Q: Which surface of the ribosomal silencing factor RsfS, from Gammaproteobacteria, does this nanobody cover?
Target: MMINEVKDKLMEALDEVKAINPVAFDVEGLVSYADWVVIASATSNPHLKAMVRKSEEAMLKAGIKPIGIEGNNGSSEWILIDFGDIVLHLFTEEKRDFYNLEKLFVRAD
Starting nanobody: EVQLVESGGGLVQTGDSLRLSCAASGSTSLIIIMAWFRQAPGKQRELVARVFGGVNTDYADFAKVRFTISRDTAKQTVYLQMSSLRPEDTAVYYCAVLAGIRAYWGQGTQVTVSS

This is the structural model for those sequences.
């Protein structure tokens, strides 16, 4: 499965679990270690955890295991999942707005 | 792991200049983006400027004329030169970096611009 198709499957999984405003950034040329950065929001910590589980399930069906997970604990508001060519950032809505991290991944024009 | 320390904030008058610094330490060879954000009371944190790909820069619209970001790669330090400061520039200014796949944040430095 090509990486763009895998990214689309991840986006579908996030939609199925009702993730808030999932977006994918094409980061090829901005960084050398990934093709896609995906960002989505949760309405609560339990929702955030459900999004983690759904994302891992979807990626496993594509044969991809996480290289690393950061922030996946009982009180986390920002979780980072490194899938290799795809890196996933999951936030509660308030922390996504608070950090405004997405700007780091916008391509320069 | 990267640690960030911001400095250079303070209380200044309208029209003044101020230079912010952010020193990065730790696994700094992995840094590929360095950026400044700001957050005014009651507002969302917003990007001010970033440096990436060695020498590439871009700026938020409000910063393009009055602010300059620069990087000292030898010191792993990013600067924000702010000129012609206005009361609406009052905010906590945060340094952020992308190192490898992870983002790191400083604690922030307060800039207050009075009339």
């Amino acid at each position: 499965m090509m990486i763009n198709e895998v990214k689309d499957k991840l986006m579908e999984a996030l939609d199925e679990v009702k993730a808030i405003n999932p977006v994918a950034f094409d980061v090829e040329g901005l960084v050398s270690y990934a093709d896609w950065v995906v960002i989505a929001s949760a309405t609560s910590n339990p929702h955030l955890k459900a999004m983690v589980r759904k994302s891992e399930e979807a990626m496993l069906k594509a044969g991809i295991k996480p290289i690393g997970i950061e922030g996946n604990n009982g009180s986390s508001e920002w979780i980072l999942i490194d899938f290799g060519d795809i890196v996933l950032h999951l936030f509660t809505e308030e922390k996504r707005d608070f950090y405004n991290l997405e700007k780091l991944f916008v391509r320069a024009d | 792991e990267v640690q960030l320390v911001e400095s250079g904030g303070g209380l200044v008058q309208t029209g003044d200049s101020l230079r912010l610094s952010c020193a990065a330490s730790g696994s700094t060879s992995l840094i590929i983006i360095m950026a400044w954000f700001r957050q005014a009371p009651g507002k969302q944190r917003e990007l001010v400027a970033r440096v990436f790909g060695g020498v590439n820069t871009d700026y938020a619209d409000f910063a393009k004329v009055r602010f300059t970001i620069s990087r000292d790669t030898a010191k792993q330090t990013v600067y924000l030169q702010m000129s012609s400061l206005r009361p609406e520039d009052t905010a906590v200014y945060y340094c952020a970096v992308l190192a490898g796949i992870r983002a790191y944040w400083g604690q922030g430095t307060q800039v207050t611009v009075s009339s």

A: It covers the target's Leu30 to Tyr33 loop, a strand surface including Glu70 and Leu80, and the helical stretch around Leu104. Numbering runs sequentially along each chain, without an antibody scheme. Each shift in binding is a model's estimate for that variant's interface, and the structures too are computed rather than measured.

Q: In the binder's CDR3, Arg102 forms a salt bridge with target Glu70. What does R102W do?

A: It underperforms the starting baseline in silico, with no reliable pose. Tryptophan cannot supply the charge pairing, which may matter in this setting.

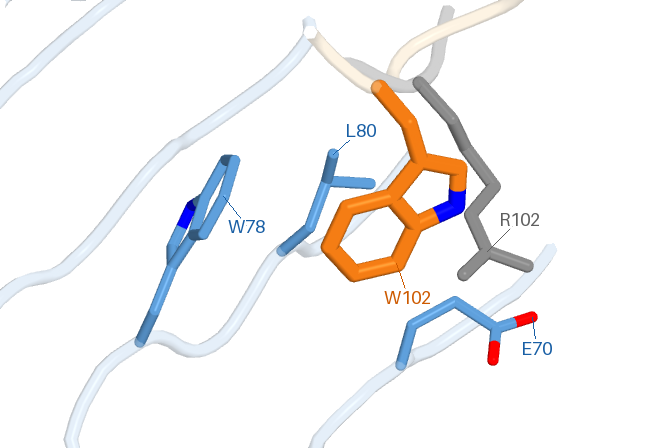
R102W near target Glu70, Trp78 and Leu80, with the old side chain gray, the new one orange and target residues blue. Dashes in these pictures mark polar contacts in a single prediction; the text goes by what most predictions agree on, which may be fewer bonds.

Q: What about I33Y in CDR1, where the isoleucine rests against target Leu30?

A: The change is predicted to be very damaging. The binder has no dependable placement, so the cause is uncertain, though the larger ring may not fit these surroundings.

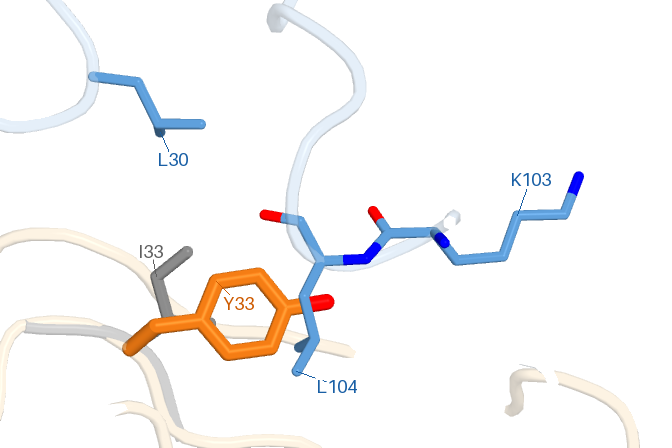
I33Y overlaid on the baseline pose, near target Leu30, Lys103 and Leu104.

Q: Suppose I33V trims that Leu30 contact while I101R replaces a CDR3 residue lying against target Tyr33, Leu80 and Asp82?

A: The pair underperforms badly in silico, and its position is unresolved. A charge on a largely nonpolar patch could be costly, but so could the shorter valine.

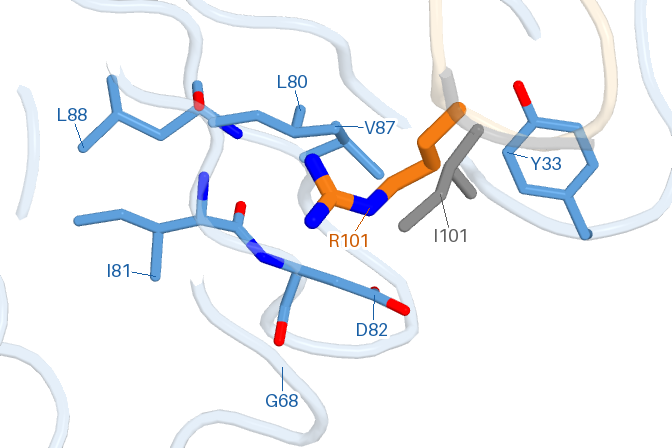
I101R overlaid on the baseline pose, near target Tyr33, Leu80, Asp82 and Val87.

Q: How do F52I, V55G and R102K fare together? In CDR2, Phe52 touches target Leu30 and Val55 has no steady partner, while Arg102 pairs with target Glu70.

A: They are predicted to be damaging, and no clear pose emerges. Lysine preserves the positive charge, but that does not secure this combination, and the three effects cannot be separated.

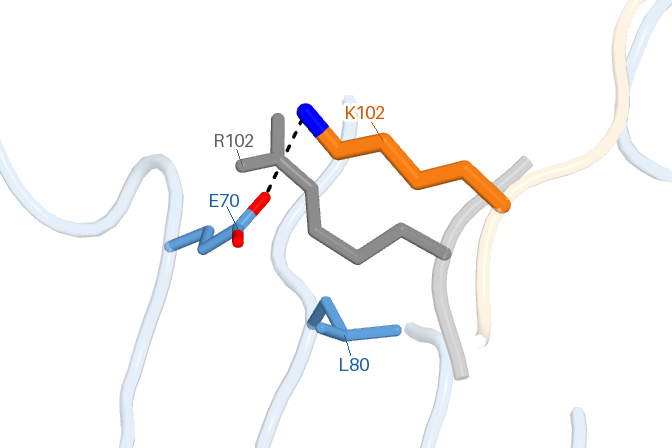
R102K beside target Glu70 and Leu80.

Q: Binder Arg50, in CDR2, hydrogen bonds to the backbone of target Lys103 and Val106. What happens with R50Y?

A: It underperforms by a wide margin in silico, without a trustworthy pose. Arginine can donate hydrogen bonds to several backbone carbonyls at once, which tyrosine probably cannot reproduce.

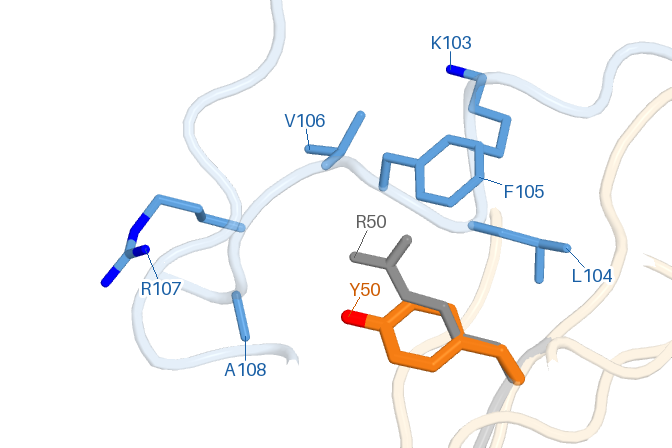
R50Y overlaid on the baseline pose, along target Lys103 to Ala108.

Q: And R50L at that backbone-binding position, with A35W where the binder's alanine only grazes target Leu104?

A: This variant is predicted to be severely damaging, and its placement is uncertain. Leucine's side chain makes no hydrogen bonds, and tryptophan may crowd the interface. Either could be responsible.

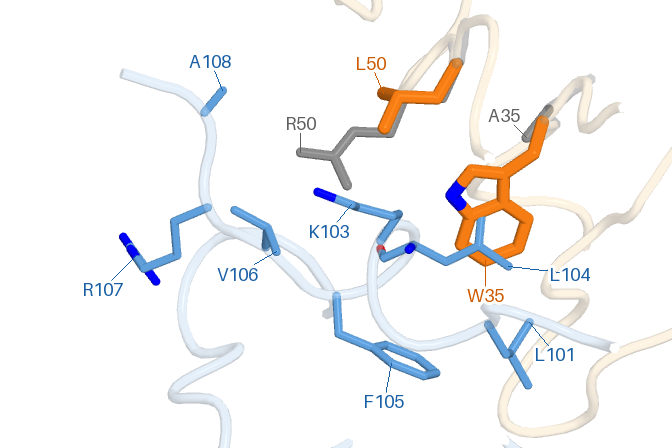
R50L and A35W overlaid on the baseline pose, near target Lys103, Leu104 and Val106.

Q: Binder Ile32 lies against target Val31 and Tyr33, and Phe52 against target Leu30. What comes of I32E with F52L?

A: The pair outperforms the baseline in silico and replaces it. Glu32 keeps both contacts and hydrogen bonds to the backbone and side chain of target Ser32. Leu52 only brushes Leu30, which binder Ile33 no longer touches, and framework Gln44 gains contacts with target Asp97 and Asn100. The bonds to Ser32 are a plausible source of the gain, though neither change is isolated.

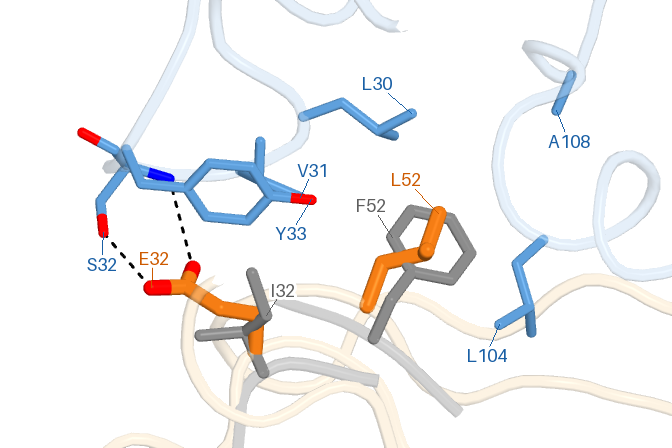
I32E and F52L beside target Leu30, Val31, Ser32 and Tyr33.

Q: What of L52F, I101G and R102F? Leu52 skims target Leu30, Ile101 covers target Tyr33, Leu80, Asp82 and Val87, and Arg102 pairs with target Glu70.

A: The combination is predicted to be tolerated, with about the same result, so the baseline stays. The pose shifts: Phe52 meets Leu30, the Gly101 backbone hydrogen bonds to target His89, and Phe102 lies on target Glu70, Trp78 and Leu80. These contacts may offset the lost isoleucine and salt bridge.

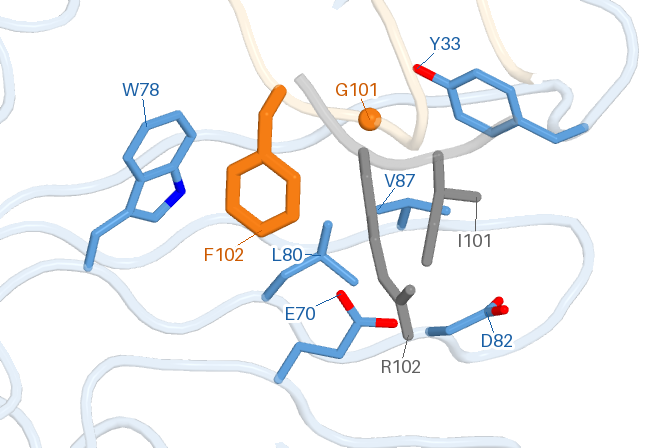
I101G and R102F near target Tyr33, Glu70, Trp78 and Leu80.

Q: Consider R50S, L98F and G100R. Arg50 now bonds to the backbone of target Leu104 and Val106. In CDR3, Leu98 touches target Tyr33 and Phe105, and Gly100 just reaches that tyrosine.

A: In silico the trio underperforms. The binder adopts a different pose, with Ser50 against target Leu104, Phe98 against target Trp78, Tyr99 and Leu101, and Arg100 forming salt bridges with target Glu70 and Asp82. The new charge pairs apparently do not compensate for the original arrangement, including Arg50's bonds.

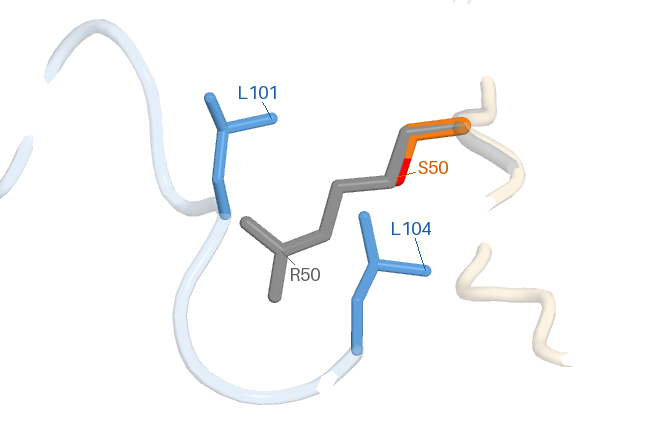
R50S near target Leu101 and Leu104, with the baseline binder overlaid on the variant's pose.

Q: What does I101M do alone, where the isoleucine covers target Tyr33, Leu80, Asp82 and Val87?

A: It is predicted to be advantageous and becomes the baseline. Methionine contacts Tyr33, Leu80 and Val87, though not Asp82 here. Elsewhere, binder Leu98 reaches target Leu104, and the Arg45 backbone bonds to target Lys103 while Gln44 loses its contacts. A flexible, unbranched side chain may settle more easily onto this nonpolar patch.

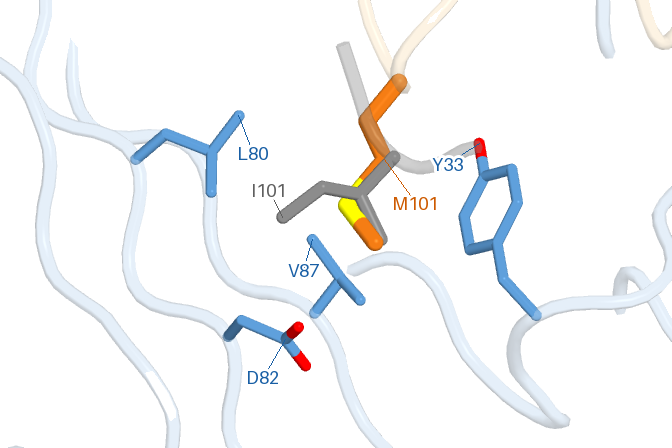
I101M among target Tyr33, Leu80, Asp82 and Val87.

Q: And L98F by itself, with the leucine sitting against target Tyr33, Leu104 and Phe105?

A: That underperforms sharply in silico and leaves no credible pose. Both residues are hydrophobic, so the likely problem is the ring's size and shape.

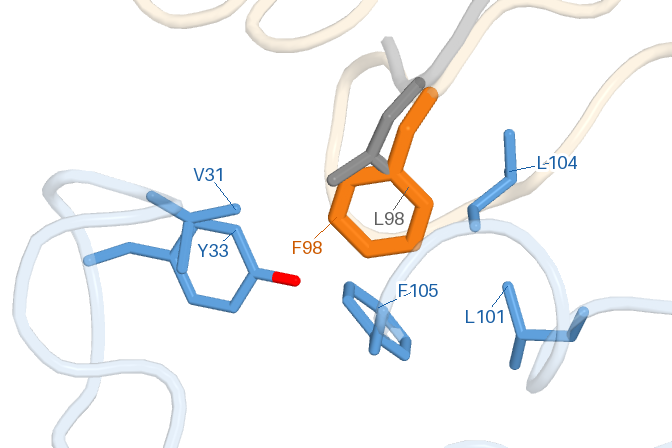
L98F near target Tyr33, Leu101, Leu104 and Phe105.

Q: How about V55G, R102W and A103L? Val55 has no steady contact, Arg102 pairs with target Glu70 and touches Trp78 and Leu80, and Ala103 touches target Leu101.

A: Together they outperform the baseline in silico, and all three carry forward. Trp102 hydrogen bonds to Glu70 and spreads across target Gly71, Asn72, Trp78 and Leu80. Leu103 touches target Leu101 and Leu104, while Gly55 stays unengaged. Broader packing may outweigh the salt bridge. Since R102W alone underperforms in the starting design, its value seems to depend on the other changes present.

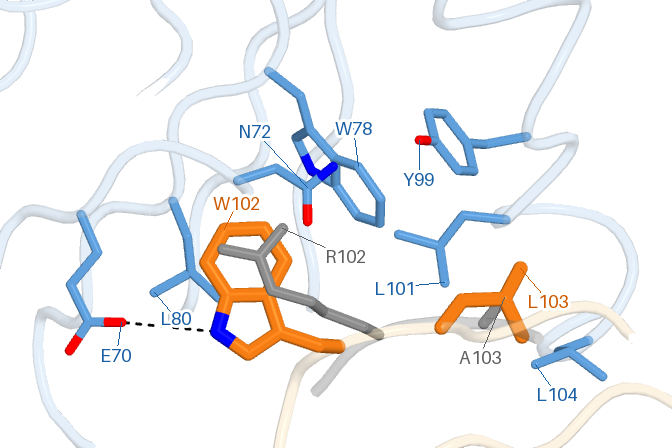
R102W and A103L near target Glu70, Trp78, Leu80, Leu101 and Leu104.

Q: What follows from E32Q, A35S and L103T? Glu32 bonds to target Ser32, Ala35 grazes target Leu104, and Leu103 touches target Leu101 and Leu104.

A: The set is predicted to be strongly damaging. Yet Gln32 retains the hydrogen bonds, and Ser35 and Thr103 keep the same neighbours. Binder Trp105 loses a bond to the backbone of target Tyr99, but the contacts hardly explain so large a drop. Removing a charge or putting polar groups beside leucines might contribute.

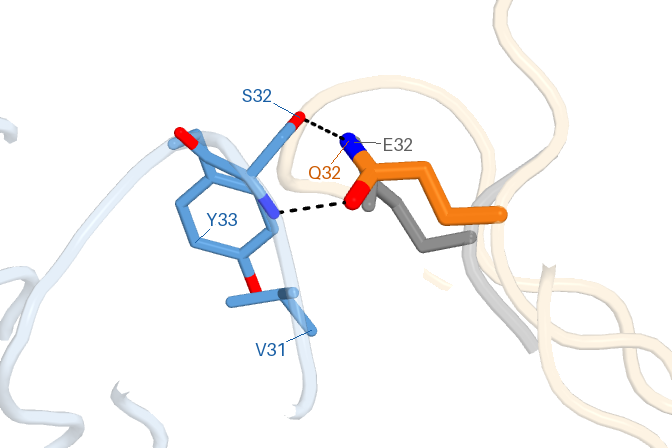
E32Q beside target Val31, Ser32 and Tyr33.

Q: Take E32V, R50H and L98I. Glu32 bonds to target Ser32, Arg50 bonds to the backbone of target Leu104 and Val106, and Leu98 touches target Phe105.

A: This variant falls far short in silico, with no settled pose. Valine cannot make glutamate's hydrogen bonds, histidine lacks arginine's reach, and isoleucine branches differently from leucine. Any of these could contribute.

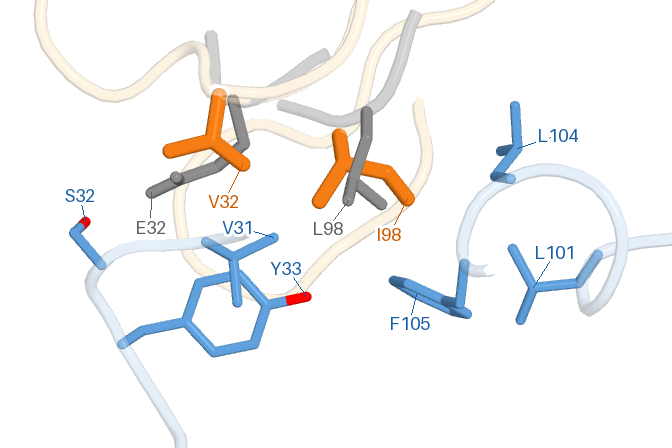
E32V and L98I near target Ser32, Tyr33, Leu104 and Phe105.

Q: What about E32D, I33Y and Y59R? Glu32 bonds to target Ser32, Ile33 now rests on target Leu104 and Phe105, and Tyr59 in CDR2 has no steady partner.

A: The three are predicted to be advantageous and form the new baseline. Asp32 keeps the bonds to Ser32. Binder Tyr33 touches target Val31 and Leu104 and hydrogen bonds to the Leu104 backbone, while Arg59 makes no steady contact. Binder Gly53 also gains a backbone-to-backbone bond with target Leu30. I33Y alone is very damaging in the starting design, so altered surroundings may now accommodate the ring, although its own contribution is not isolated.

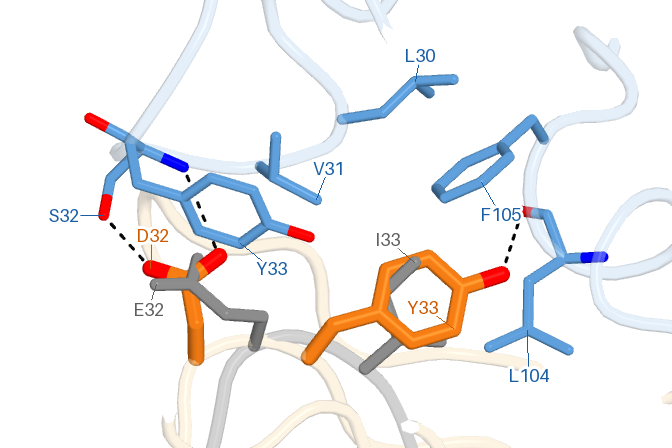
E32D and I33Y near target Val31, Ser32, Leu104 and Phe105.

Q: Gly100 lightly touches target Leu80, and Trp102 spans target Glu70, Gly71, Asn72, Trp78 and Leu80. How do G100V and W102Q fare?

A: They underperform heavily in silico, and the pose is undetermined. Glutamine lacks the broad ring surface, and valine may restrict a loop shape that glycine allows.

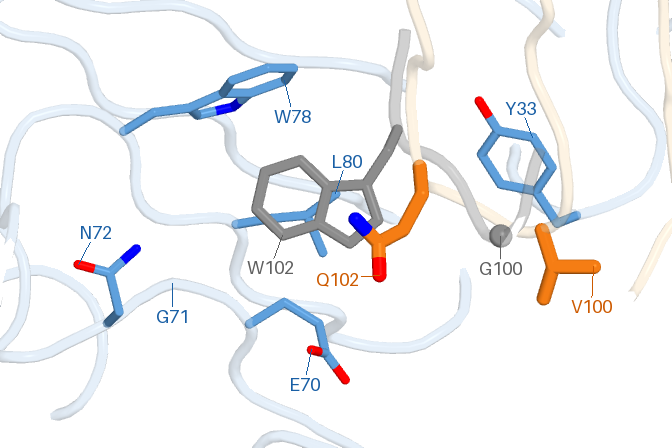
W102Q and G100V near target Glu70, Asn72, Trp78 and Leu80.

Q: And D32W, L52Y and M101Y? Asp32 bonds to target Ser32, Leu52 touches target Leu30, and Met101 covers target Tyr33, Leu80, Asp82 and Val87.

A: The prediction is very damaging, with no convincing placement. Three larger rings may overcrowd the interface, and the acidic partner for Ser32 is gone, but no single cause can be assigned.

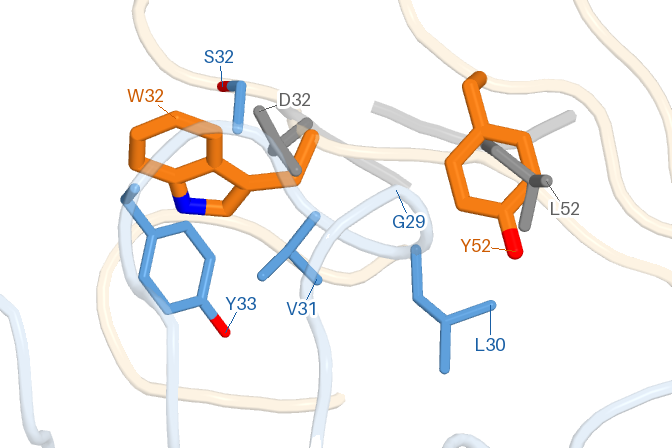
D32W and L52Y overlaid on the baseline pose, along target Gly29 to Tyr33.

Q: Which design comes out best overall?

A: The one carrying I32D, I33Y, F52L, V55G, Y59R, I101M, R102W and A103L relative to the start. It far outperforms the starting nanobody in silico, with a confidently modelled interface.
Final nanobody: EVQLVESGGGLVQTGDSLRLSCAASGSTSLIDYMAWFRQAPGKQRELVARVLGGGNTDRADFAKVRFTISRDTAKQTVYLQMSSLRPEDTAVYYCAVLAGMWLYWGQGTQVTVSS

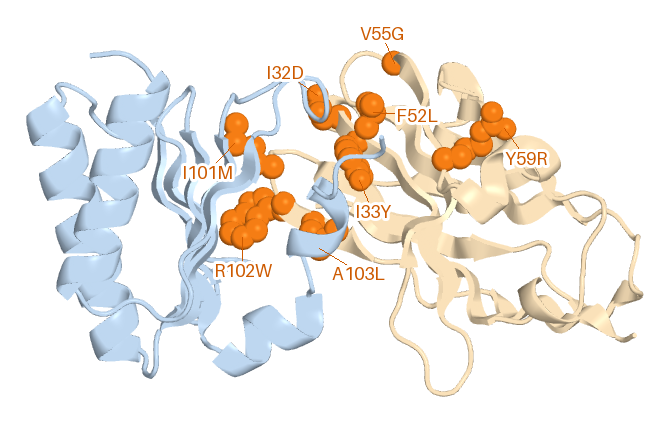
The final complex, with the target pale blue, the binder pale orange and the changed side chains as orange spheres.

Q: What does this target want from a binder?

A: The predictions favor hydrogen bonds to its exposed loops alongside well-fitted nonpolar packing. On the binder, that means an acidic residue at 32 for target Ser32, and Arg50 for the backbone of target Leu104 and Val106. In CDR3, they favor Leu98 against target Leu104 and Phe105, flexible Met101 over target Tyr33, Leu80 and Val87, and Leu103 against target Leu101 and Leu104.

Binder Trp102, over target Glu70 and Trp78, and binder Tyr33, against target Val31 and Leu104, are favored only in combination with other changes. Framework Phe37 and Trp105 add packing on target Leu104, whereas Gly55 and Arg59 have no demonstrated role.

The clearest changes to avoid are replacing Arg50 and putting phenylalanine at 98. Uncharged residues at 32 in place of the acid, arginine or tyrosine at 101, and side chains at 100 also fare poorly, though only as parts of combined changes.